# Antibody edits at a glycine-rich site on a DUF6916 protein

A tyrosine on a β-strand, just past a run of four glycines, marks the binding site on this DUF6916 domain-containing protein from Azospirillaceae. The binder is an antibody Fv made of heavy-chain (HC) and light-chain (LC) variable domains. All structures and changes in binding described here are predictions, not measurements.

Target: MLDIVTRDMFFPHLDKKWVLEDGGGGYLELTLVKADPMHRTKIALVQRMPFLLIFRGPSDKIANEGTYNLSHPIVGTIEGVNVVPTMDLMDPDYPGARYYQVIFC

Starting design: VH: QVKLQQSGAEFVKAGASVKLSCKTSGYTYTTVYIHWVKQSPGQGLEWIGEIILSSGKTNYNQKFKGKATLTVDKSSSTAYMHLNSLTSEDSAVYYCTSISAAYSSWGQGTTVTVSS VL: DIELTQSPLSLPVSLGDQASISCTSSQSVDSGNFSSIFHWYLQKPGQSPKLLIYTISNLASGVPDRFSGSGSGTDFTLKISRVEAADLGIYFCSQRANKILTFGGGTKLEIK

In silico complex, binder last:
Amino acid sequence: MLDIVTRDMFFPHLDKKWVLEDGGGGYLELTLVKADPMHRTKIALVQRMPFLLIFRGPSDKIANEGTYNLSHPIVGTIEGVNVVPTMDLMDPDYPGARYYQVIFC
Amino acid sequence: QVKLQQSGAEFVKAGASVKLSCKTSGYTYTTVYIHWVKQSPGQGLEWIGEIILSSGKTNYNQKFKGKATLTVDKSSSTAYMHLNSLTSEDSAVYYCTSISAAYSSWGQGTTVTVSS
Amino acid sequence: DIELTQSPLSLPVSLGDQASISCTSSQSVDSGNFSSIFHWYLQKPGQSPKLLIYTISNLASGVPDRFSGSGSGTDFTLKISRVEAADLGIYFCSQRANKILTFGGGTKLEIK
Repeated sequence: MLDIVTRDMFFPHLDKKWVLEDGGGGYLELTLVKADPMHRTKIALVQRMPFLLIFRGPSDKIANEGTYNLSHPIVGTIEGVNVVPTMDLMDPDYPGARYYQVIFC
Repeated sequence: QVKLQQSGAEFVKAGASVKLSCKTSGYTYTTVYIHWVKQSPGQGLEWIGEIILSSGKTNYNQKFKGKATLTVDKSSSTAYMHLNSLTSEDSAVYYCTSISAAYSSWGQGTTVTVSS
Repeated sequence: DIELTQSPLSLPVSLGDQASISCTSSQSVDSGNFSSIFHWYLQKPGQSPKLLIYTISNLASGVPDRFSGSGSGTDFTLKISRVEAADLGIYFCSQRANKILTFGGGTKLEIK
């Protein structure tokens, strides 16, 4: 299901608004701040280069670890994305911001 | 974006049933929530229910339980709404729509006219 | 259940006027951990509804910037700075929360 999602779907939309959706009408606006390839030896039989996304979210809302739909007005909606809270990037322009990681293996 | 194409107009007698279709396209990895919405002449929009195209899981407005049944055919990417025991109050335009936080797509609507 | 109340029900205008449409929800969009989806639609005569403003204040693709949306909690406003003929029709607010989708009763924007 997620195995043909690639980093190139996200990279053109760095610093753009993305939306996390719970499926019942709840949403959380996030900013994509990193879309990095995962630096490890590529195994010739893997179908996709692994990559990491980091999103910045507001300080007053919390997405718990779980499975969500990830939406962008141009890219569309990617269902079943595992989202994990991660450490603060300590950006002085965004004090108290909450960060989330998504890994595609 | 999700594209929605609805079946043609229906002209049916009271007491009959009708099955409306909503064919979806224009997406690859998006789970599509298909909502069905009723609009009677000169009236607002009434939500009937939703169905998840990938799983067939449904959720209904209580008012329409027993009237409407939502189904999907995943192989053809088509959602269906079955309306039973039709009366003149069921004469309306019925829309399918896909709604997310970042976009909304609507079918063109299917007019159902119920004659006594 | 969520109830959306629009006002006014009919809004007669002259072309070039400002217009303001209100929608009040019985359930705050911020009552849960996530915000609930709140959209505005325009339905022109003989057409299906089309998304105008998503998530309170974001203009949908192709919508001119004379439209704006604002609000928080339970109270929301759509504004048109200069009404044009293409803006005439029925405006609906909507909210989706707890797997329920609700529409406001509609506001008809029409020429005086």

Numbering is sequential along each chain, and residues without an HC or LC label belong to the target. At the start, the LC loops lie along Gly23–Gly26 and Tyr27, while the HC loops reach Glu21, Pro73, Thr77 and Glu79. Each variant is built on and compared with the running best, initially the starting design.

## 1. LC N33I

This edit is predicted to be harmless but no improvement, and is not kept. LC Asn33, in CDR-L1, hydrogen bonds to the backbone of Ile62. Isoleucine has no polar side-chain group and only grazes that loop, so the bond appears dispensable, or is offset by new HC bonds to Asn69 and Thr77.

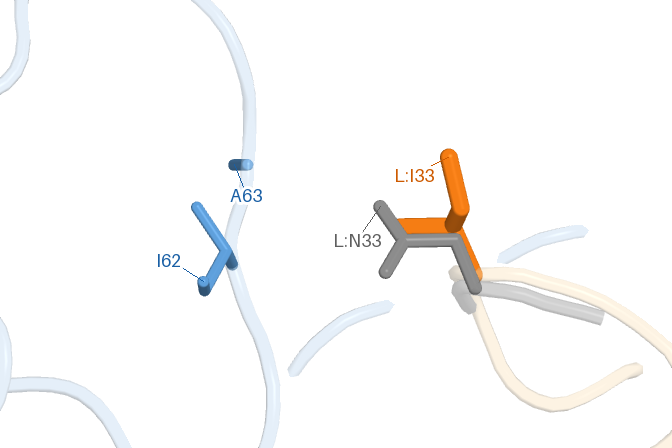
LC N33I beside Ile62 and Ala63, with the old side chain gray, the new one orange and target residues blue. The close-ups each come from a single predicted structure, whose polar contacts are dashed; the text counts only contacts that most of the models share.

## 2. HC Y29K and LC N33T

The pair comes out level in the prediction, leaving the starting design in place. In CDR-H1, lysine preserves the contact of HC Tyr29 with Ile4 and adds Met1, plausibly through its long aliphatic stem. LC Thr33, like isoleucine, gives up the bond to Ile62.

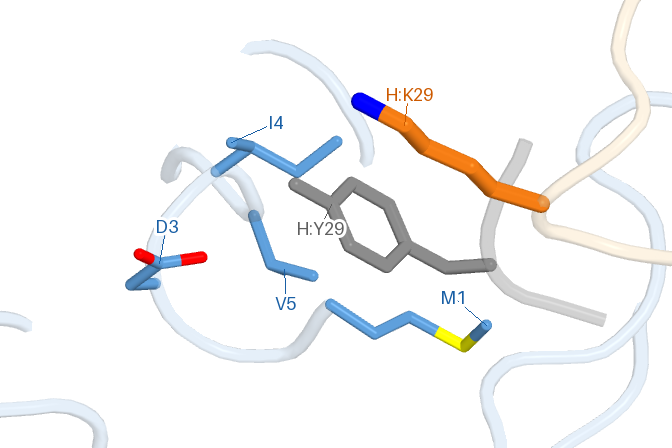
HC Y29K with Met1, Asp3, Ile4 and Val5.

## 3. HC T30V

Predicted binding is essentially unchanged, and the edit is set aside. Valine resembles HC Thr30 in shape but lacks its hydroxyl, and the hydrogen bond to the Thr77 backbone disappears along with close packing. That bond seems to contribute little.

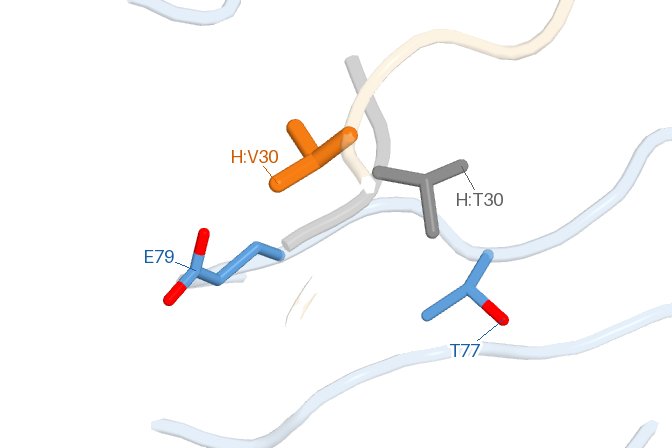
HC T30V near Thr77 and Glu79.

## 4. LC N33F and LC R96Q

These edits are predicted to be tolerated, without displacing the running best. LC Phe33 makes only glancing contact. In CDR-L3, LC Arg96 bonds to the Gly23 backbone and lies against Gly24 and Gly25, whereas the shorter glutamine retains only Gly25. A new bond from HC Tyr33 to Asn69 may compensate.

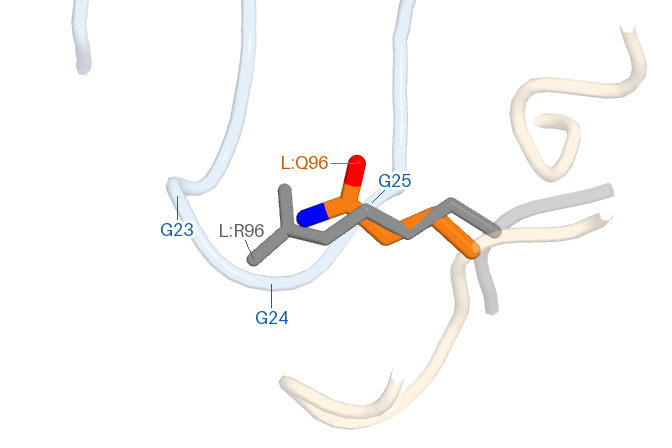
LC R96Q at Gly23, Gly24 and Gly25.

## 5. HC S100G and LC F34P

This variant is expected to be a much weaker binder and is discarded. LC Phe34 nestles among Asp22, Gly26, Tyr27, Leu28, Ala63 and Tyr68, and proline no longer reaches Asp22, Ala63 or Tyr68. HC Ser100 has little contact to lose, although glycine could loosen CDR-H3, where HC Ala102 leaves Pro73. The missing aromatic ring is the likelier cause, but the edits are not separated.

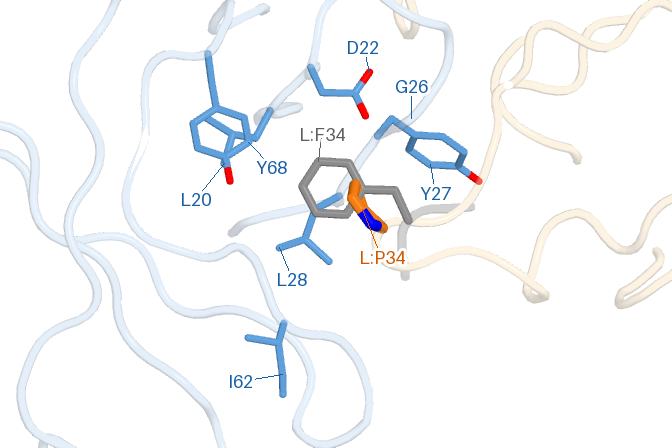
LC F34P among Leu20, Asp22, Gly26, Tyr27, Leu28, Ile62 and Tyr68.

## 6. LC S36P and LC I37Y

The combination is predicted to be damaging and is dropped. LC Tyr37 keeps the isoleucine's backbone bond to Gly25 and its packing on Gly25 and Tyr27, while LC position 36 stays peripheral. Apart from LC Arg96 slipping off Gly24, the contacts offer little explanation. Strain in CDR-L1 from the proline or the larger ring is possible.

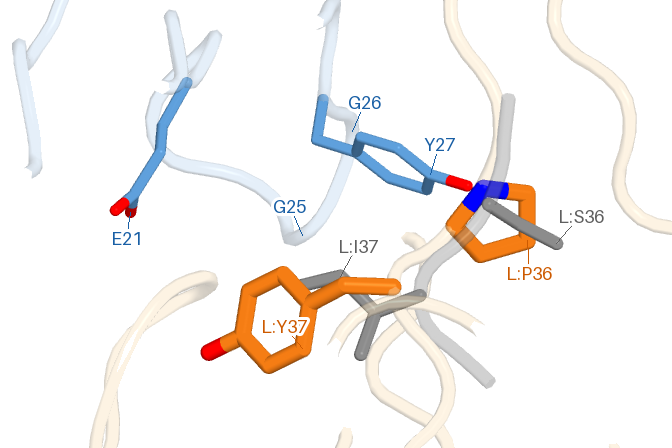
LC I37Y and S36P near Glu21, Gly25, Gly26 and Tyr27.

## 7. HC Y103G

The prediction shows no real difference, so the starting design remains. HC Tyr103, in CDR-H3, only brushes Thr77, and glycine makes no persistent contact. The tyrosine ring appears to do little for the interface.

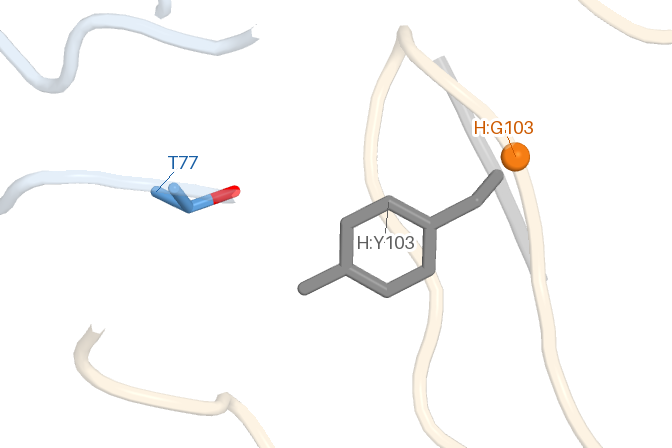
HC Y103G near Thr77.

## 8. HC Y103W and LC S35N

This variant comes out ahead in the prediction and becomes the running best. HC Trp103 rests on Gly76 and hydrogen bonds to Thr77, engaging a surface the tyrosine hardly reaches. LC Asn35 retains the serine's backbone pairing and packing with Tyr27, and its amide adds a bond to Lys61, while LC Gly32 loses its own bond there. Either edit, or both, may supply the gain.

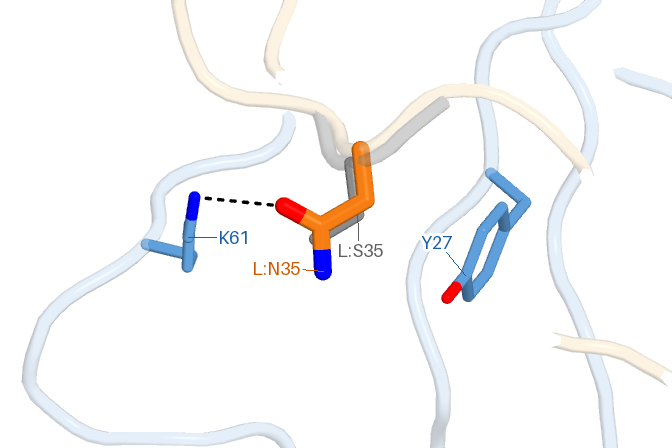
LC S35N with Tyr27 and Lys61.

## 9. HC Y29Q and LC F34T

Together these edits are predicted to be harmful, and neither is retained. In the running best, HC Tyr29 lies against the hydrophobic Ile4, Met9 and Ile78, all of which the polar glutamine abandons. LC Thr34 keeps only Tyr27 from the phenylalanine's pocket. Each edit removes aromatic packing, so both may contribute.

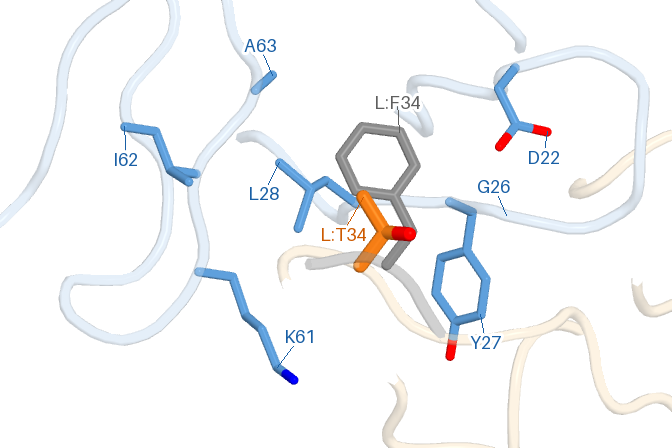
LC F34T amid Asp22, Gly26, Tyr27, Leu28, Lys61, Ile62 and Ala63.

## 10. HC S100T and HC A102V

The pair is predicted to be neutral and is not carried forward. HC Thr100 remains as marginal as the serine. HC Val102 keeps the alanine's contacts with Ser71 and Pro73 and trades His72 for Val19. Any benefit from the larger hydrophobic group may be cancelled as neighboring HC Trp103 loses its hold on Gly76 and Thr77.

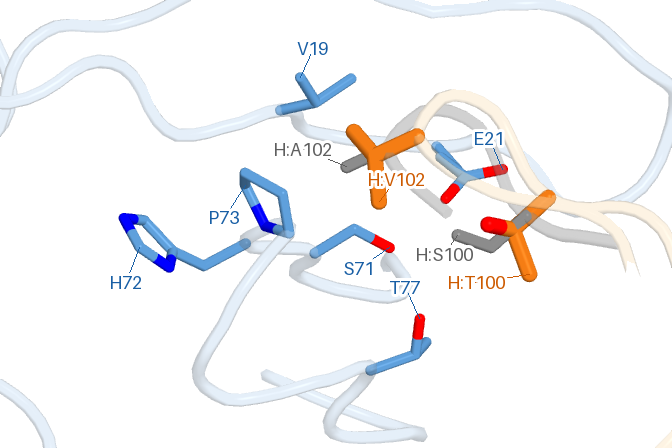
HC A102V and S100T with Val19, Glu21, Ser71, His72, Pro73 and Thr77.

## 11. HC A102V and LC R96Y

This variant is expected to be a stronger binder, and both edits join the running best. HC Val102 now adds Val19 without giving up His72, and the unchanged HC Ser100 gains a bond to Glu21. LC Tyr96 reproduces the arginine's bond to the Gly23 backbone and its packing on Gly24 and Gly25, where a flat ring may suit a surface without side chains. The gain comes despite losing the LC Asn35 bond to Lys61, and cannot be assigned to one edit.

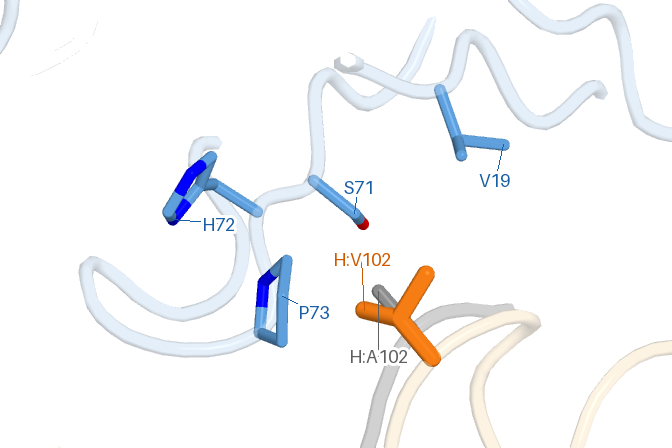
HC A102V against Val19, Ser71, His72 and Pro73.

## 12. LC N33M and LC F34T

The variant is inferior by the score and is set aside. LC Thr34 vacates the pocket, making just a backbone bond with Tyr27. LC Met33 moves in against Asp22, Tyr27, Leu28 and Tyr68, giving up the asparagine's bonds to Lys61 and Ile62. A flexible side chain from the next position seems an incomplete substitute for the phenylalanine.

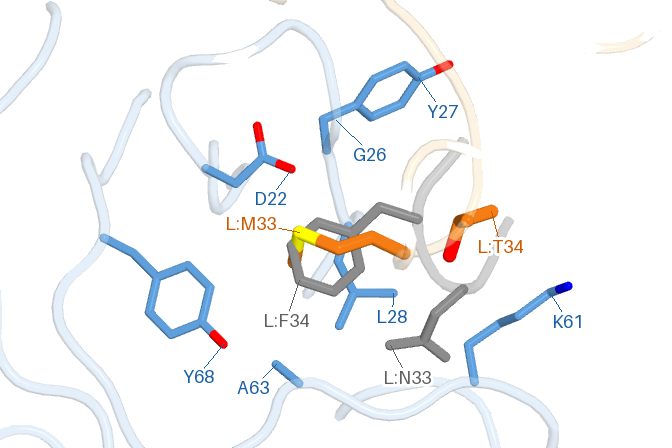
LC F34T and N33M with Asp22, Gly26, Tyr27, Leu28, Lys61, Ala63 and Tyr68.

## 13. HC Y33G

This edit is predicted to be advantageous and is carried forward. HC Tyr33 touches Gly23, whereas glycine has no lasting contact, so the benefit is probably indirect. HC Tyr29 shifts from Ile4 and Met9 onto Thr77 and Glu79 and bonds to the Thr77 backbone, as HC Thr30 leaves Thr77. Removing the bulky ring may let CDR-H1 settle more favorably along this strand.

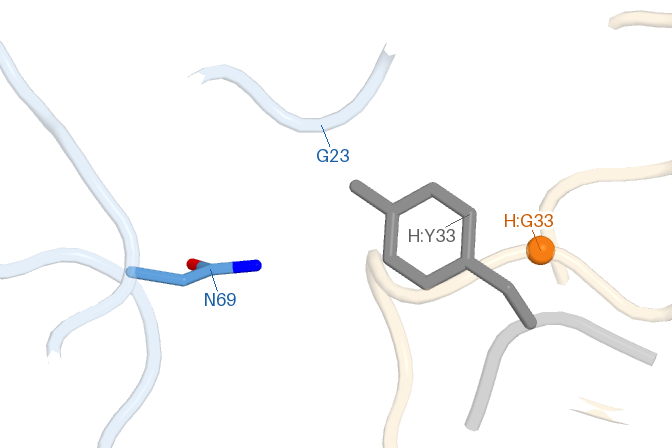
HC Y33G near Gly23 and Asn69.

## 14. HC T31I and LC N33G

The pair falls behind in the prediction and is not kept. HC Thr31 bonds to Asn69 and Glu79 through its side chain and to Glu79 through its backbone. The nonpolar isoleucine loses all of these, and HC Tyr29 and HC Thr30 also release Glu79. LC Gly33 loses the bond to Ile62, which earlier variants tolerate, so the HC edit is the likelier cause, although glycine could also loosen CDR-L1.

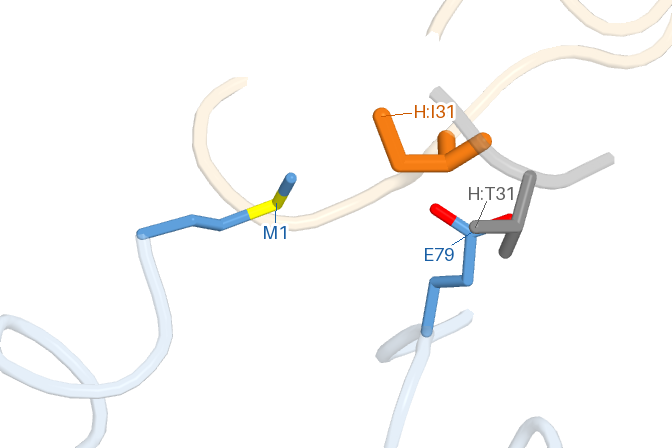
HC T31I with Met1 and Glu79, the old binder laid onto the new pose.

## 15. HC E50Y and LC K99Y

Predicted binding stays about the same, as does the running best. HC Glu50, in CDR-H2, scarcely reaches Gly23, and tyrosine finds no stable partner. LC Tyr99 preserves the lysine's backbone bond with Gly24 and adds packing on Gly23 and Gly24. The extra contact brings no evident gain in this pairing.

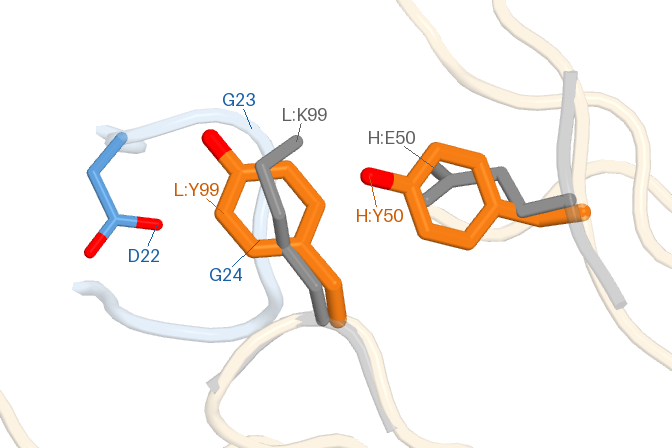
LC K99Y and HC E50Y near Asp22, Gly23 and Gly24.

## 16. HC T31N

The edit is predicted to be tolerated but offers no advantage, and threonine stays. Asparagine keeps the bond to Asn69 and the backbone bond to Glu79, while the side-chain bond to Glu79 gives way to packing. Set against the isoleucine variant, this suggests that a small polar residue suits the position.

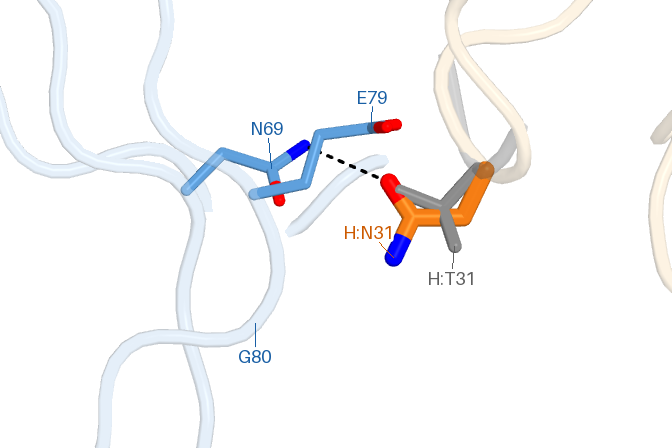
HC T31N with Asn69, Glu79 and Gly80.

## 17. HC S100N

This variant is expected to be a weaker binder and is discarded. Asparagine keeps the HC Ser100 bond to Glu21 and adds bonds to Ser71 and Thr77. However, HC Tyr29 loses its bond to Thr77, and HC Val102 leaves His72. The larger amide may displace its neighbors, costing more than its own bonds return.

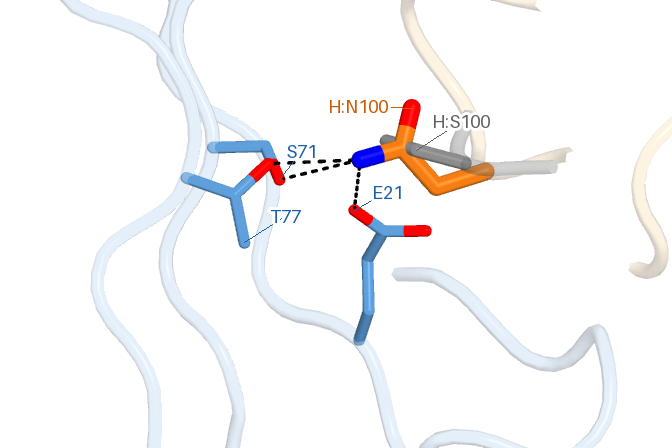
HC S100N among Glu21, Ser71 and Thr77.

## The best design

The overall best is variant 13, which carries HC Y33G, A102V and Y103W with LC S35N and R96Y. It is predicted to bind far better than the starting design, and its interface is modelled with confidence.

Final design: VH: QVKLQQSGAEFVKAGASVKLSCKTSGYTYTTVGIHWVKQSPGQGLEWIGEIILSSGKTNYNQKFKGKATLTVDKSSSTAYMHLNSLTSEDSAVYYCTSISAVWSSWGQGTTVTVSS VL: DIELTQSPLSLPVSLGDQASISCTSSQSVDSGNFNSIFHWYLQKPGQSPKLLIYTISNLASGVPDRFSGSGSGTDFTLKISRVEAADLGIYFCSQYANKILTFGGGTKLEIK

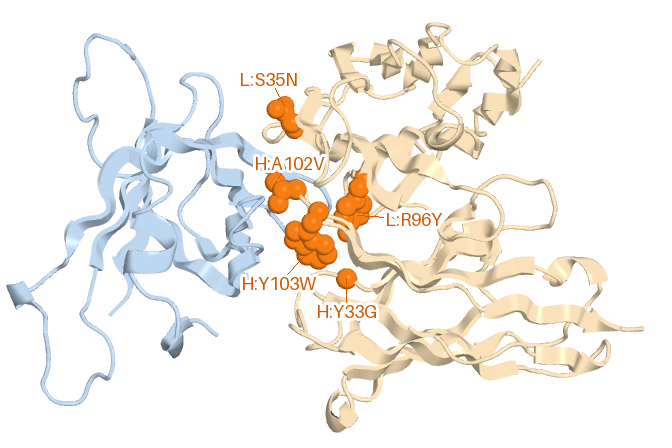
The final complex, with the target pale blue, the binder pale orange and side chains that differ from the start as orange spheres.

## What this target wants from a binder

On the LC side, the predictions favor backbone pairing with the glycine run and the strand that follows: LC Asn35 with Tyr27, LC Ile37 with Gly25, and LC Asn98 and LC Lys99 with Gly24. They also favor a large aromatic side chain at LC 34, in the pocket lined by Leu28, Ala63 and Tyr68. Every variant replacing it falls behind, although each carries a second edit. Tyrosine at LC 96 is accommodated against the glycines, while LC 33 accepts several side chains.

On the HC side, the predictions favor a small polar residue at HC 31 for Asn69 and Glu79, and glycine over tyrosine at HC 33, with HC Tyr29 lying along Thr77 and Glu79. In CDR-H3, the favored arrangement has a compact hydroxyl residue at HC 100 facing Glu21, valine at HC 102 against Val19 and Pro73, and tryptophan at HC 103 on Thr77. The last two are supported only in combination with other edits.

The predictions argue against asparagine at HC 100 and, less directly, against a hydrophobic residue at HC 31 or proline and tyrosine together at LC 36 and 37. Additional contacts are not enough in themselves, since an edit's computed effect also appears to depend on how well the surrounding loops stay seated.